# Design review: a minibinder against an HTH merR-type domain-containing protein

Target sequence: MLTLEKYYIDYVAEICNISKSRLRFYEKKEILKFIERDSNNKRLYSKDDIEMIKFIKCLSTLNMTLKEIKKNTNMLYEKKTDVKTILTLHLEVLNTKKASLTKQINILEKELKQI

Starting binder: NPLTEDEIQLLKALRKDPDFRAYAARKWRLYLERKARRGSDDGITDADELINAFFEYQDKEKEQ

Modelled complex:
Amino acid sequence: MLTLEKYYIDYVAEICNISKSRLRFYEKKEILKFIERDSNNKRLYSKDDIEMIKFIKCLSTLNMTLKEIKKNTNMLYEKKTDVKTILTLHLEVLNTKKASLTKQINILEKELKQI
Amino acid sequence: NPLTEDEIQLLKALRKDPDFRAYAARKWRLYLERKARRGSDDGITDADELINAFFEYQDKEKEQ
């Protein structure tokens, strides 16, 4: 595909629920790369670009820093990783943090019982 | 050095919006927890992180 359709920024911002300024910012910081332009210099987004944007929002929701997001998108563009690997590694980070917080909560609960 | 438009809008929000200040503070604490794990220079400044937090805040308000 099949789909060779391209989309302008207004449509992409609407369907991805993301401001146009945020999209332009991600391109400026090279988090989004290889965005095509039409003959009037207007951005043309592919379906793959839209999927990358949705993934970036997912990572942002997971509280990744912008620096971490950029590293991951650049590795995706360079075919050095895939989405499953990125999410699996981040899940491991979150599980480790959960275990540490659980331990701290248990210690605090024990101390509070002794007062 | 002149401020970018994104930096100007960030500063305005920090001055005028206490809800954004609270959001930014929370995001900044999370950022500091992860900063020791940063790799090489990648062209992302601390200001860029706050600008992104402002975009997140704005987009969440529109989801109401």
């Amino acid at each position: 595909m099949l789909t060779l359709e391209k989309y302008y920024i207004d449509y992409v911002a609407e369907i991805c629920n993301i401001s146009k300024s945020r999209l332009r910012f991600y391109e400026k910081k090279e988090i989004l790369k290889f965005i095509e332009r039409d003959s009037n210099n207007k951005r043309l987004y592919s379906k793959d670009d839209i999927e990358m944007i949705k993934f970036i929002k997912c990572l942002s929701t997971l509280n990744m820093t912008l620096k971490e997001i950029k590293k991951n998108t650049n590795m995706l563009y360079e075919k050095k990783t895939d989405v499953k690997t990125i999410l699996t590694l981040h899940l491991e980070v979150l599980n480790t943090k959960k275990a540490s917080l659980t331990k701290q909560i248990n210690i605090l609960e024990k101390e509070l019982k002794q007062i | 050095n002149p401020l970018t438009e994104d930096e100007i809008q960030l500063l305005k929000a920090l001055r005028k919006d206490p809800d954004f200040r609270a959001y930014a503070a929370r995001k900044w604490r999370l950022y500091l927890e992860r900063k020791a794990r940063r790799g090489s220079d990648d062209g992302i400044t601390d200001a860029d992180e706050l600008i992104n937090a402002f975009f997140e805040y704005q987009d969440k308000e529109k989801e109401q």

All structures and binding outcomes here are computer predictions, and none was measured.

## 1. E56Y

Binder residue E56, in helix 3, hydrogen-bonded to target S60. The mutant scored below the starting design, which remained the incumbent. It could not be placed reliably on the target, so its contacts were unknown; the tyrosine ring may have been too large for the site.

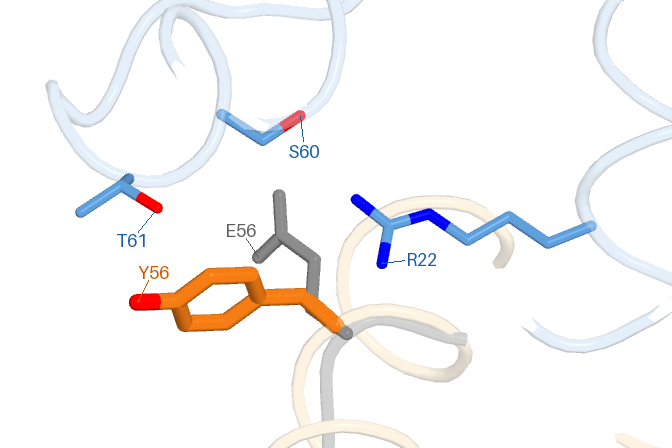
E56Y near target R22, S60 and T61, with the old side chain in gray, the new one in orange and target residues in blue. The close-ups each come from a single predicted structure, whose polar contacts are dashed; only those that persist from model to model count as bonds in the text.

## 2. E63K

Near the end of binder helix 3, E63 made a hydrogen bond to target N17 and a salt bridge to target K57. Reversing its charge left predicted binding about the same, and the incumbent stayed. The lysine only grazed N17, suggesting that neither original contact contributed much.

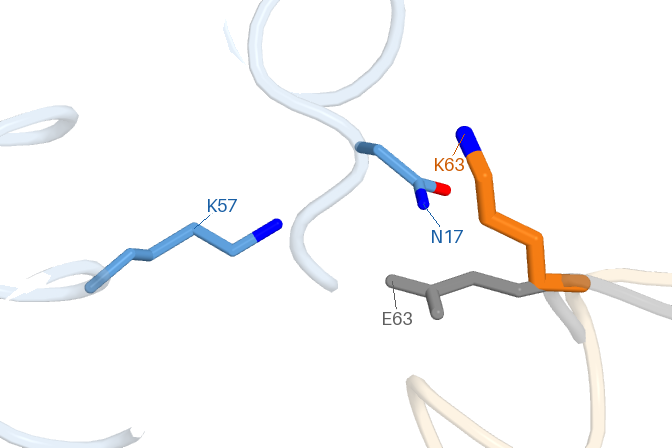
E63K beside target N17 and K57.

## 3. E63N

The same glutamate, partner to target N17 and K57, became a shorter, neutral asparagine. This mutant scored about level with the incumbent and was not kept. It retained the hydrogen bond without the salt bridge, again implying that the charge was dispensable.

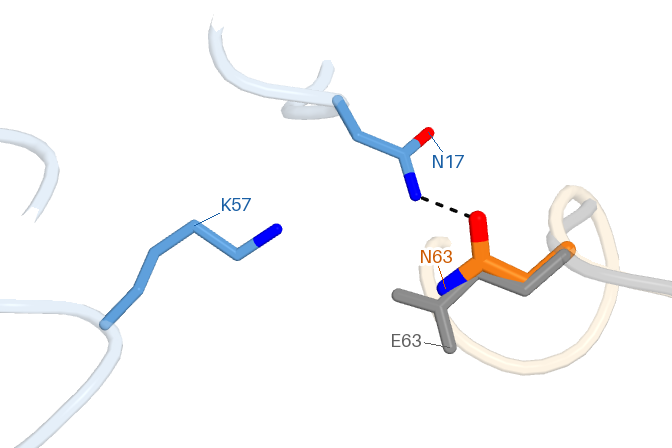
E63N beside target N17 and K57.

## 4. F55S

F55, in binder helix 3, lay against target S21, R22 and F25. Serine made the design a poorer predicted binder. No dependable bound structure emerged, but such a small polar group probably could not cover the surface that the phenyl ring had buried.

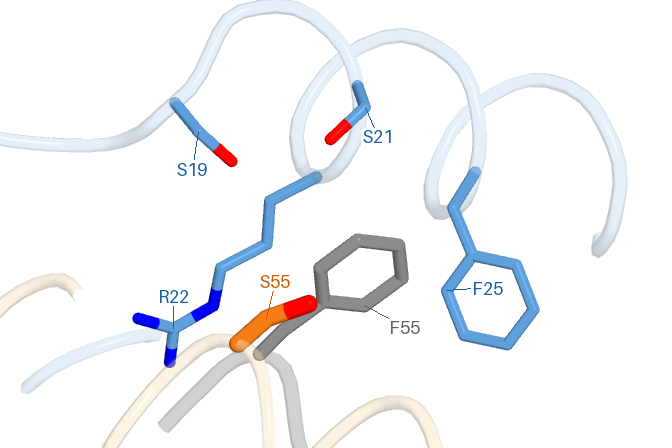
F55S with target S19, S21, R22 and F25.

## 5. N52E

In binder helix 3, N52 hydrogen-bonded to target Y26 and rested against target L66. Glutamate made little difference to the prediction and was not adopted. It kept both partners and added a salt bridge to target R22 and a hydrogen bond to target S60, while binder E63 lost its bridge to target K57. The cost of partly burying a charge may have offset the added bonds.

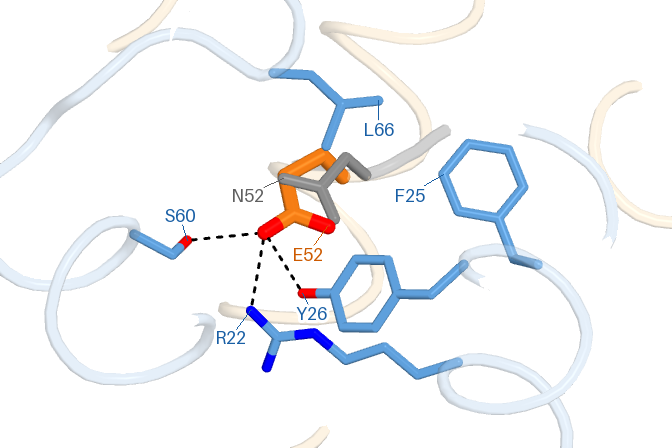
N52E among target R22, F25, Y26, S60 and L66.

## 6. D42N

D42, in the binder loop between helices 2 and 3, touched target K67 and made a backbone hydrogen bond to target K70. The mutant scored above the incumbent and replaced it.

N42 kept the backbone bond, packed against K70 and hydrogen-bonded to the backbone of K67, although binder G43 lost its backbone bond to target K29. The likely advantage was that an amide can donate a hydrogen bond to a backbone carbonyl, which a charged aspartate cannot.

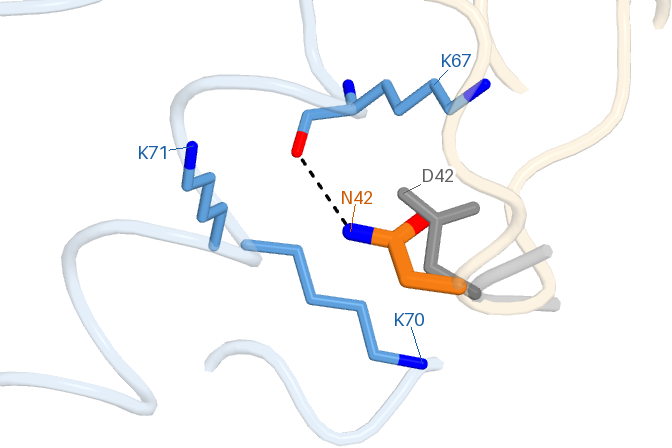
D42N with target K67, K70 and K71.

## 7. F55Y

On the D42N background, this mutation added a hydroxyl to the binder ring that covered target S21, R22 and F25. The result was a poorer predicted binder. Tyrosine touched the same three residues, and binder D6 gained a contact with target F25, so the contacts did not explain the decline. One possibility was that the hydroxyl lost access to water without finding a partner.

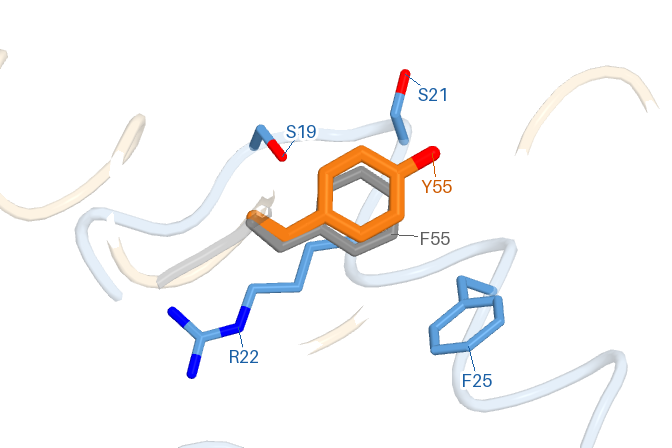
F55Y with target S19, S21, R22 and F25.

## 8. D6N

D6, in binder helix 1, only brushed target F25. With asparagine there, the design scored much like the incumbent, which was retained. N6 had marginal contact with target S21 and F25, and binder E56 gained packing against target S60. Position 6 seemed too peripheral for its charge to matter.

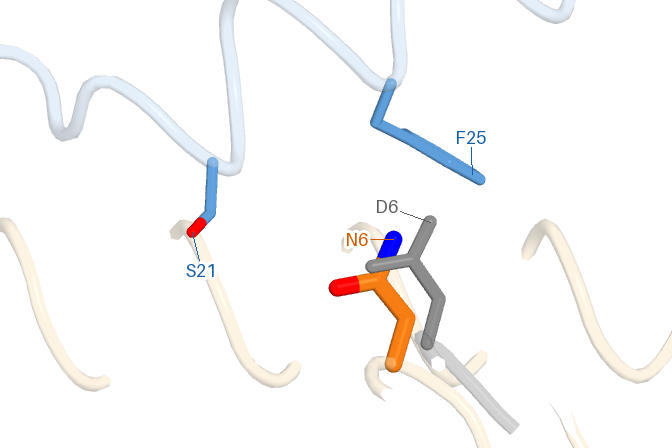
D6N near target S21 and F25.

## 9. G43W

The binder's loop glycine G43 made only glancing contact with target K29. The tryptophan mutant scored far below the incumbent. Its placement on the target was uncertain, but the loop may have needed a backbone conformation that favors glycine, or lacked room for an indole ring.

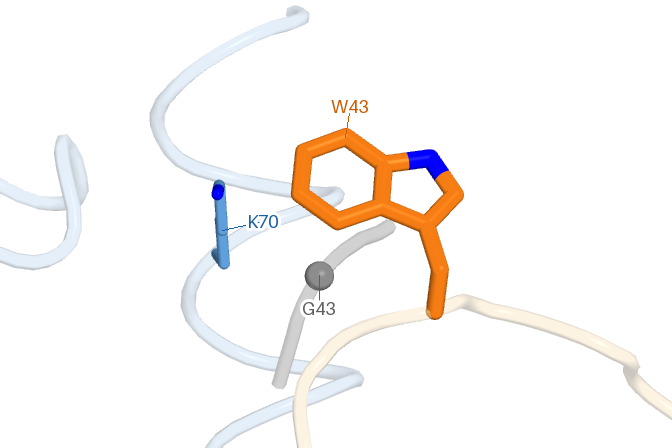
G43W laid onto the incumbent's pose, near target K70.

## 10. S40P

S40, in the same binder loop, made a backbone hydrogen bond to target K67. Proline gave a better predicted binder, making D42N+S40P the incumbent. The backbone bond persisted and no new contact accounted for the gain. Because proline restricts backbone rotation, it may have held the loop closer to its bound shape.

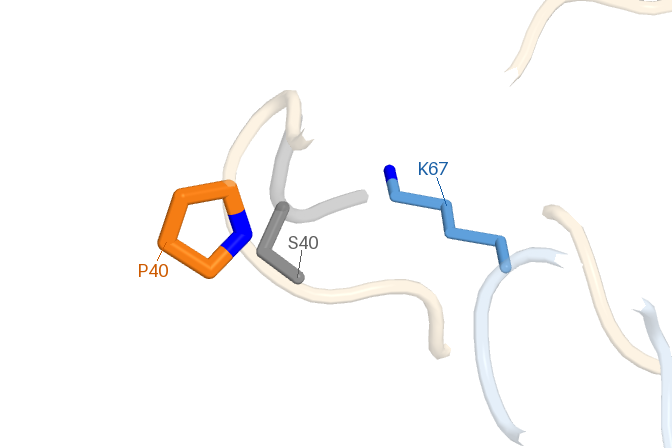
S40P beside target K67.

## 11. R38H

Binder loop residue R38 leaned on target K67, bringing two positive charges close together. The mutant scored above the incumbent, and D42N+S40P+R38H was carried forward.

H38 hydrogen-bonded to target T65 and packed against target T65, K67 and E68, while binder P40 lost its backbone bond to K67. A shorter, mostly neutral histidine probably eased the repulsion and fitted this patch more closely.

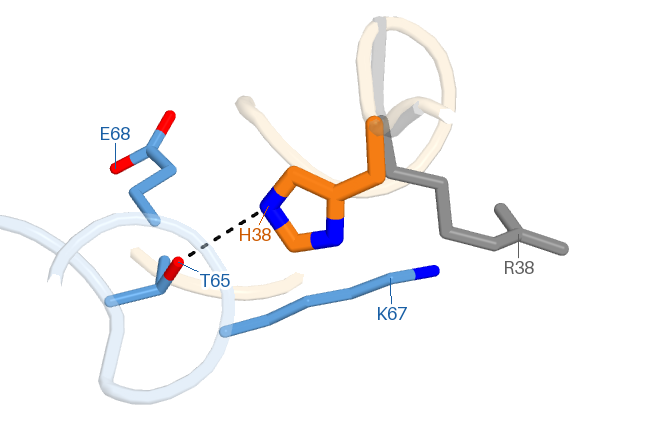
R38H with target T65, K67 and E68.

## 12. D48V

D48, in binder helix 3, packed against target F25 and K29 and formed a salt bridge with that lysine. Valine produced a far poorer predicted binder. There was no trustworthy complex to inspect. Loss of the charge pair was a plausible cause, though valine's branched shape also suits helices poorly.

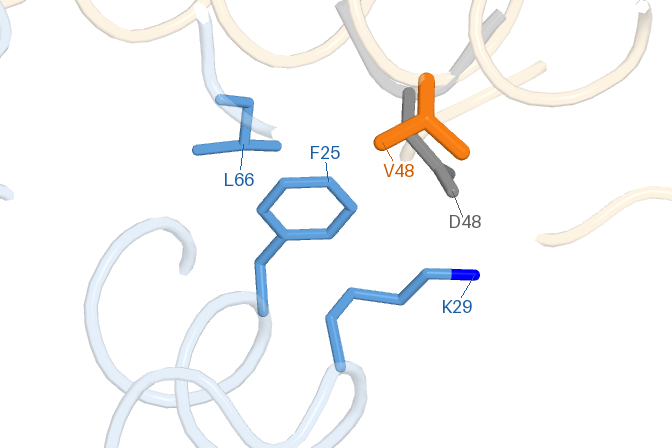
D48V laid onto the incumbent's pose, with target F25, K29 and L66.

## 13. K12L

K12, in binder helix 1, had no consistent contact with the target. The leucine mutant scored on a par with the incumbent and was set aside. Leucine found no steady partner either, as expected for a position away from the interface.

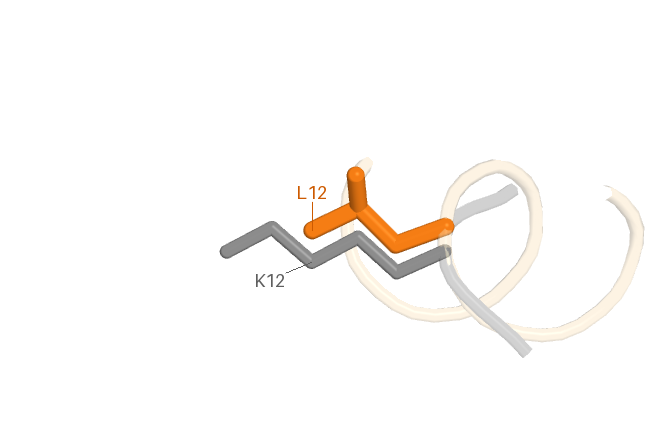
K12L, with no target residue close enough to draw.

## 14. E56I

This mutation put a nonpolar side chain in place of the helix 3 glutamate that hydrogen-bonded to target S60. Predicted binding was essentially unchanged, and the incumbent stood. Isoleucine packed against S60 instead. The hydrogen bond thus appeared replaceable, pointing to size or shape as the trouble with E56Y, although that mutant had a different background.

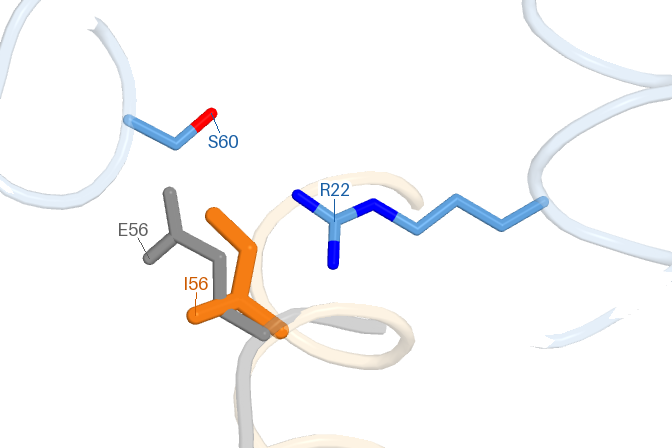
E56I near target R22 and S60.

## 15. N42W

Binder N42 lay against target K67 and K70, bonding to the backbone of the first and through its own backbone to the second. With tryptophan there, the design scored far below the incumbent.

W42 kept the backbone bond to K70 but lost the other contacts and rested on target K71 instead. Both aspartate and tryptophan lacked the bond to the K67 backbone, supporting the inference that a small, well-placed donor suited this site.

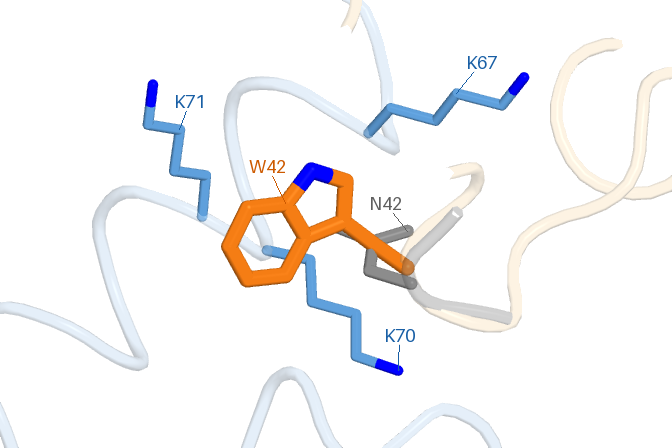
N42W with target K67, K70 and K71.

## 16. E49H

E49, in binder helix 3, packed against target T65 and L66 and hydrogen-bonded to the backbone of target L66 and K67. The mutant was a poorer predicted binder than the incumbent. Histidine retained only the T65 contact. Backbone NH groups exposed at the start of a helix are good partners for a carboxylate, and histidine probably could not cap this target helix in the same way.

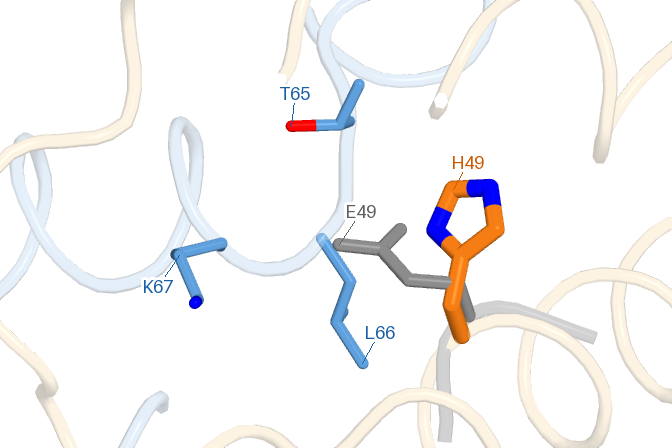
E49H with target T65, L66 and K67.

## 17. E63S

In the incumbent, binder E63 made just a hydrogen bond to target N17. Serine scored about the same and was not retained. It scarcely reached N17, adding to the evidence that this end of helix 3 mattered little.

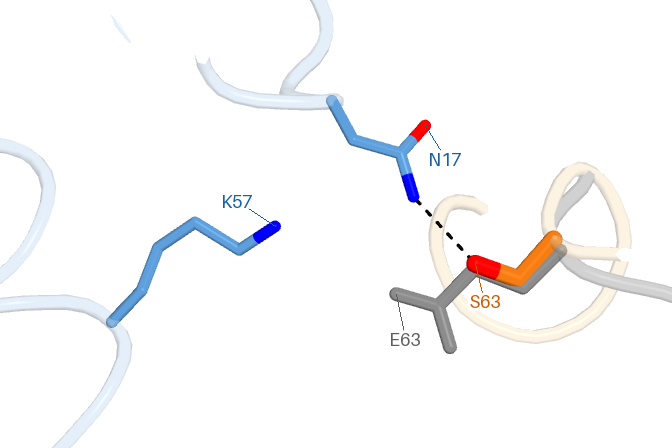
E63S beside target N17 and K57.

## 18. D41F

Binder loop residue D41 only skimmed target K67. Phenylalanine made the design a far poorer predicted binder. F41 had no stable target contact, and its neighbor N42 lost its packing against target K67 and K70. The harm was probably indirect, with aspartate having supported the loop shape that positioned N42.

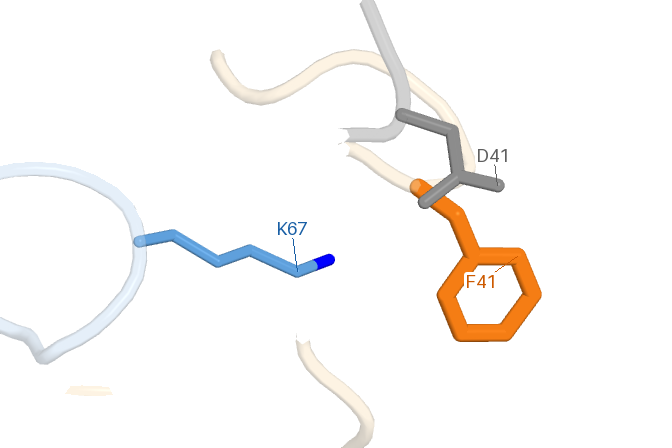
D41F near target K67.

## The best design and what the target wants

The best design was D42N+S40P+R38H. It scored far above the starting design, and its interface was predicted with confidence.

Final sequence: NPLTEDEIQLLKALRKDPDFRAYAARKWRLYLERKARHGPDNGITDADELINAFFEYQDKEKEQ

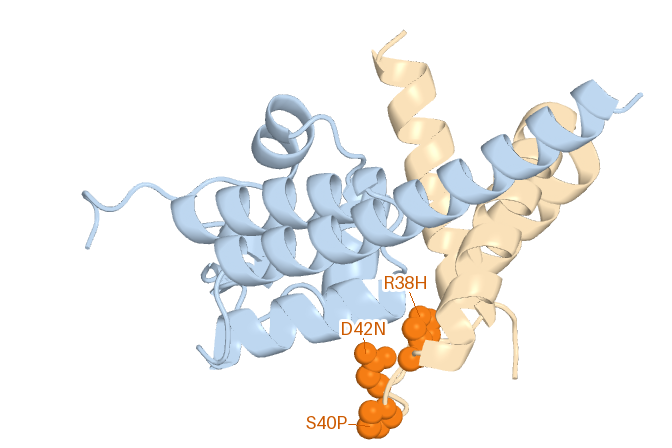
The final complex, with the target in pale blue, the binder in pale orange and the side chains changed by D42N+S40P+R38H as orange spheres.

The predictions favored an interface carried by binder helix 3 and the loop before it. On the helix, they preferred phenylalanine at 55 against target S21, R22 and F25, a carboxylate at 48 for target K29, and another at 49 for the backbone of target L66 and K67.

In the loop, they favored compact, largely neutral hydrogen-bonding groups beside the target's lysines: histidine at 38 and asparagine at 42. Proline at 40, aspartate at 41 and glycine at 43 were also preferred, probably for loop shape.

Binder positions 6, 12, 52 and 63 tolerated the mutations tried, and 56 accepted isoleucine. Binder G39, I44, I51 and D59, along with K27, Y31, E33 and R34 in helix 2, contacted the target but were never varied, so their importance remained untested.

The predictions argued against large aromatics at binder positions 41 to 43, even where the original residue hardly touched the target. They also disfavored arginine at 38, valine at 48, histidine at 49, serine or tyrosine at 55, and tyrosine at 56.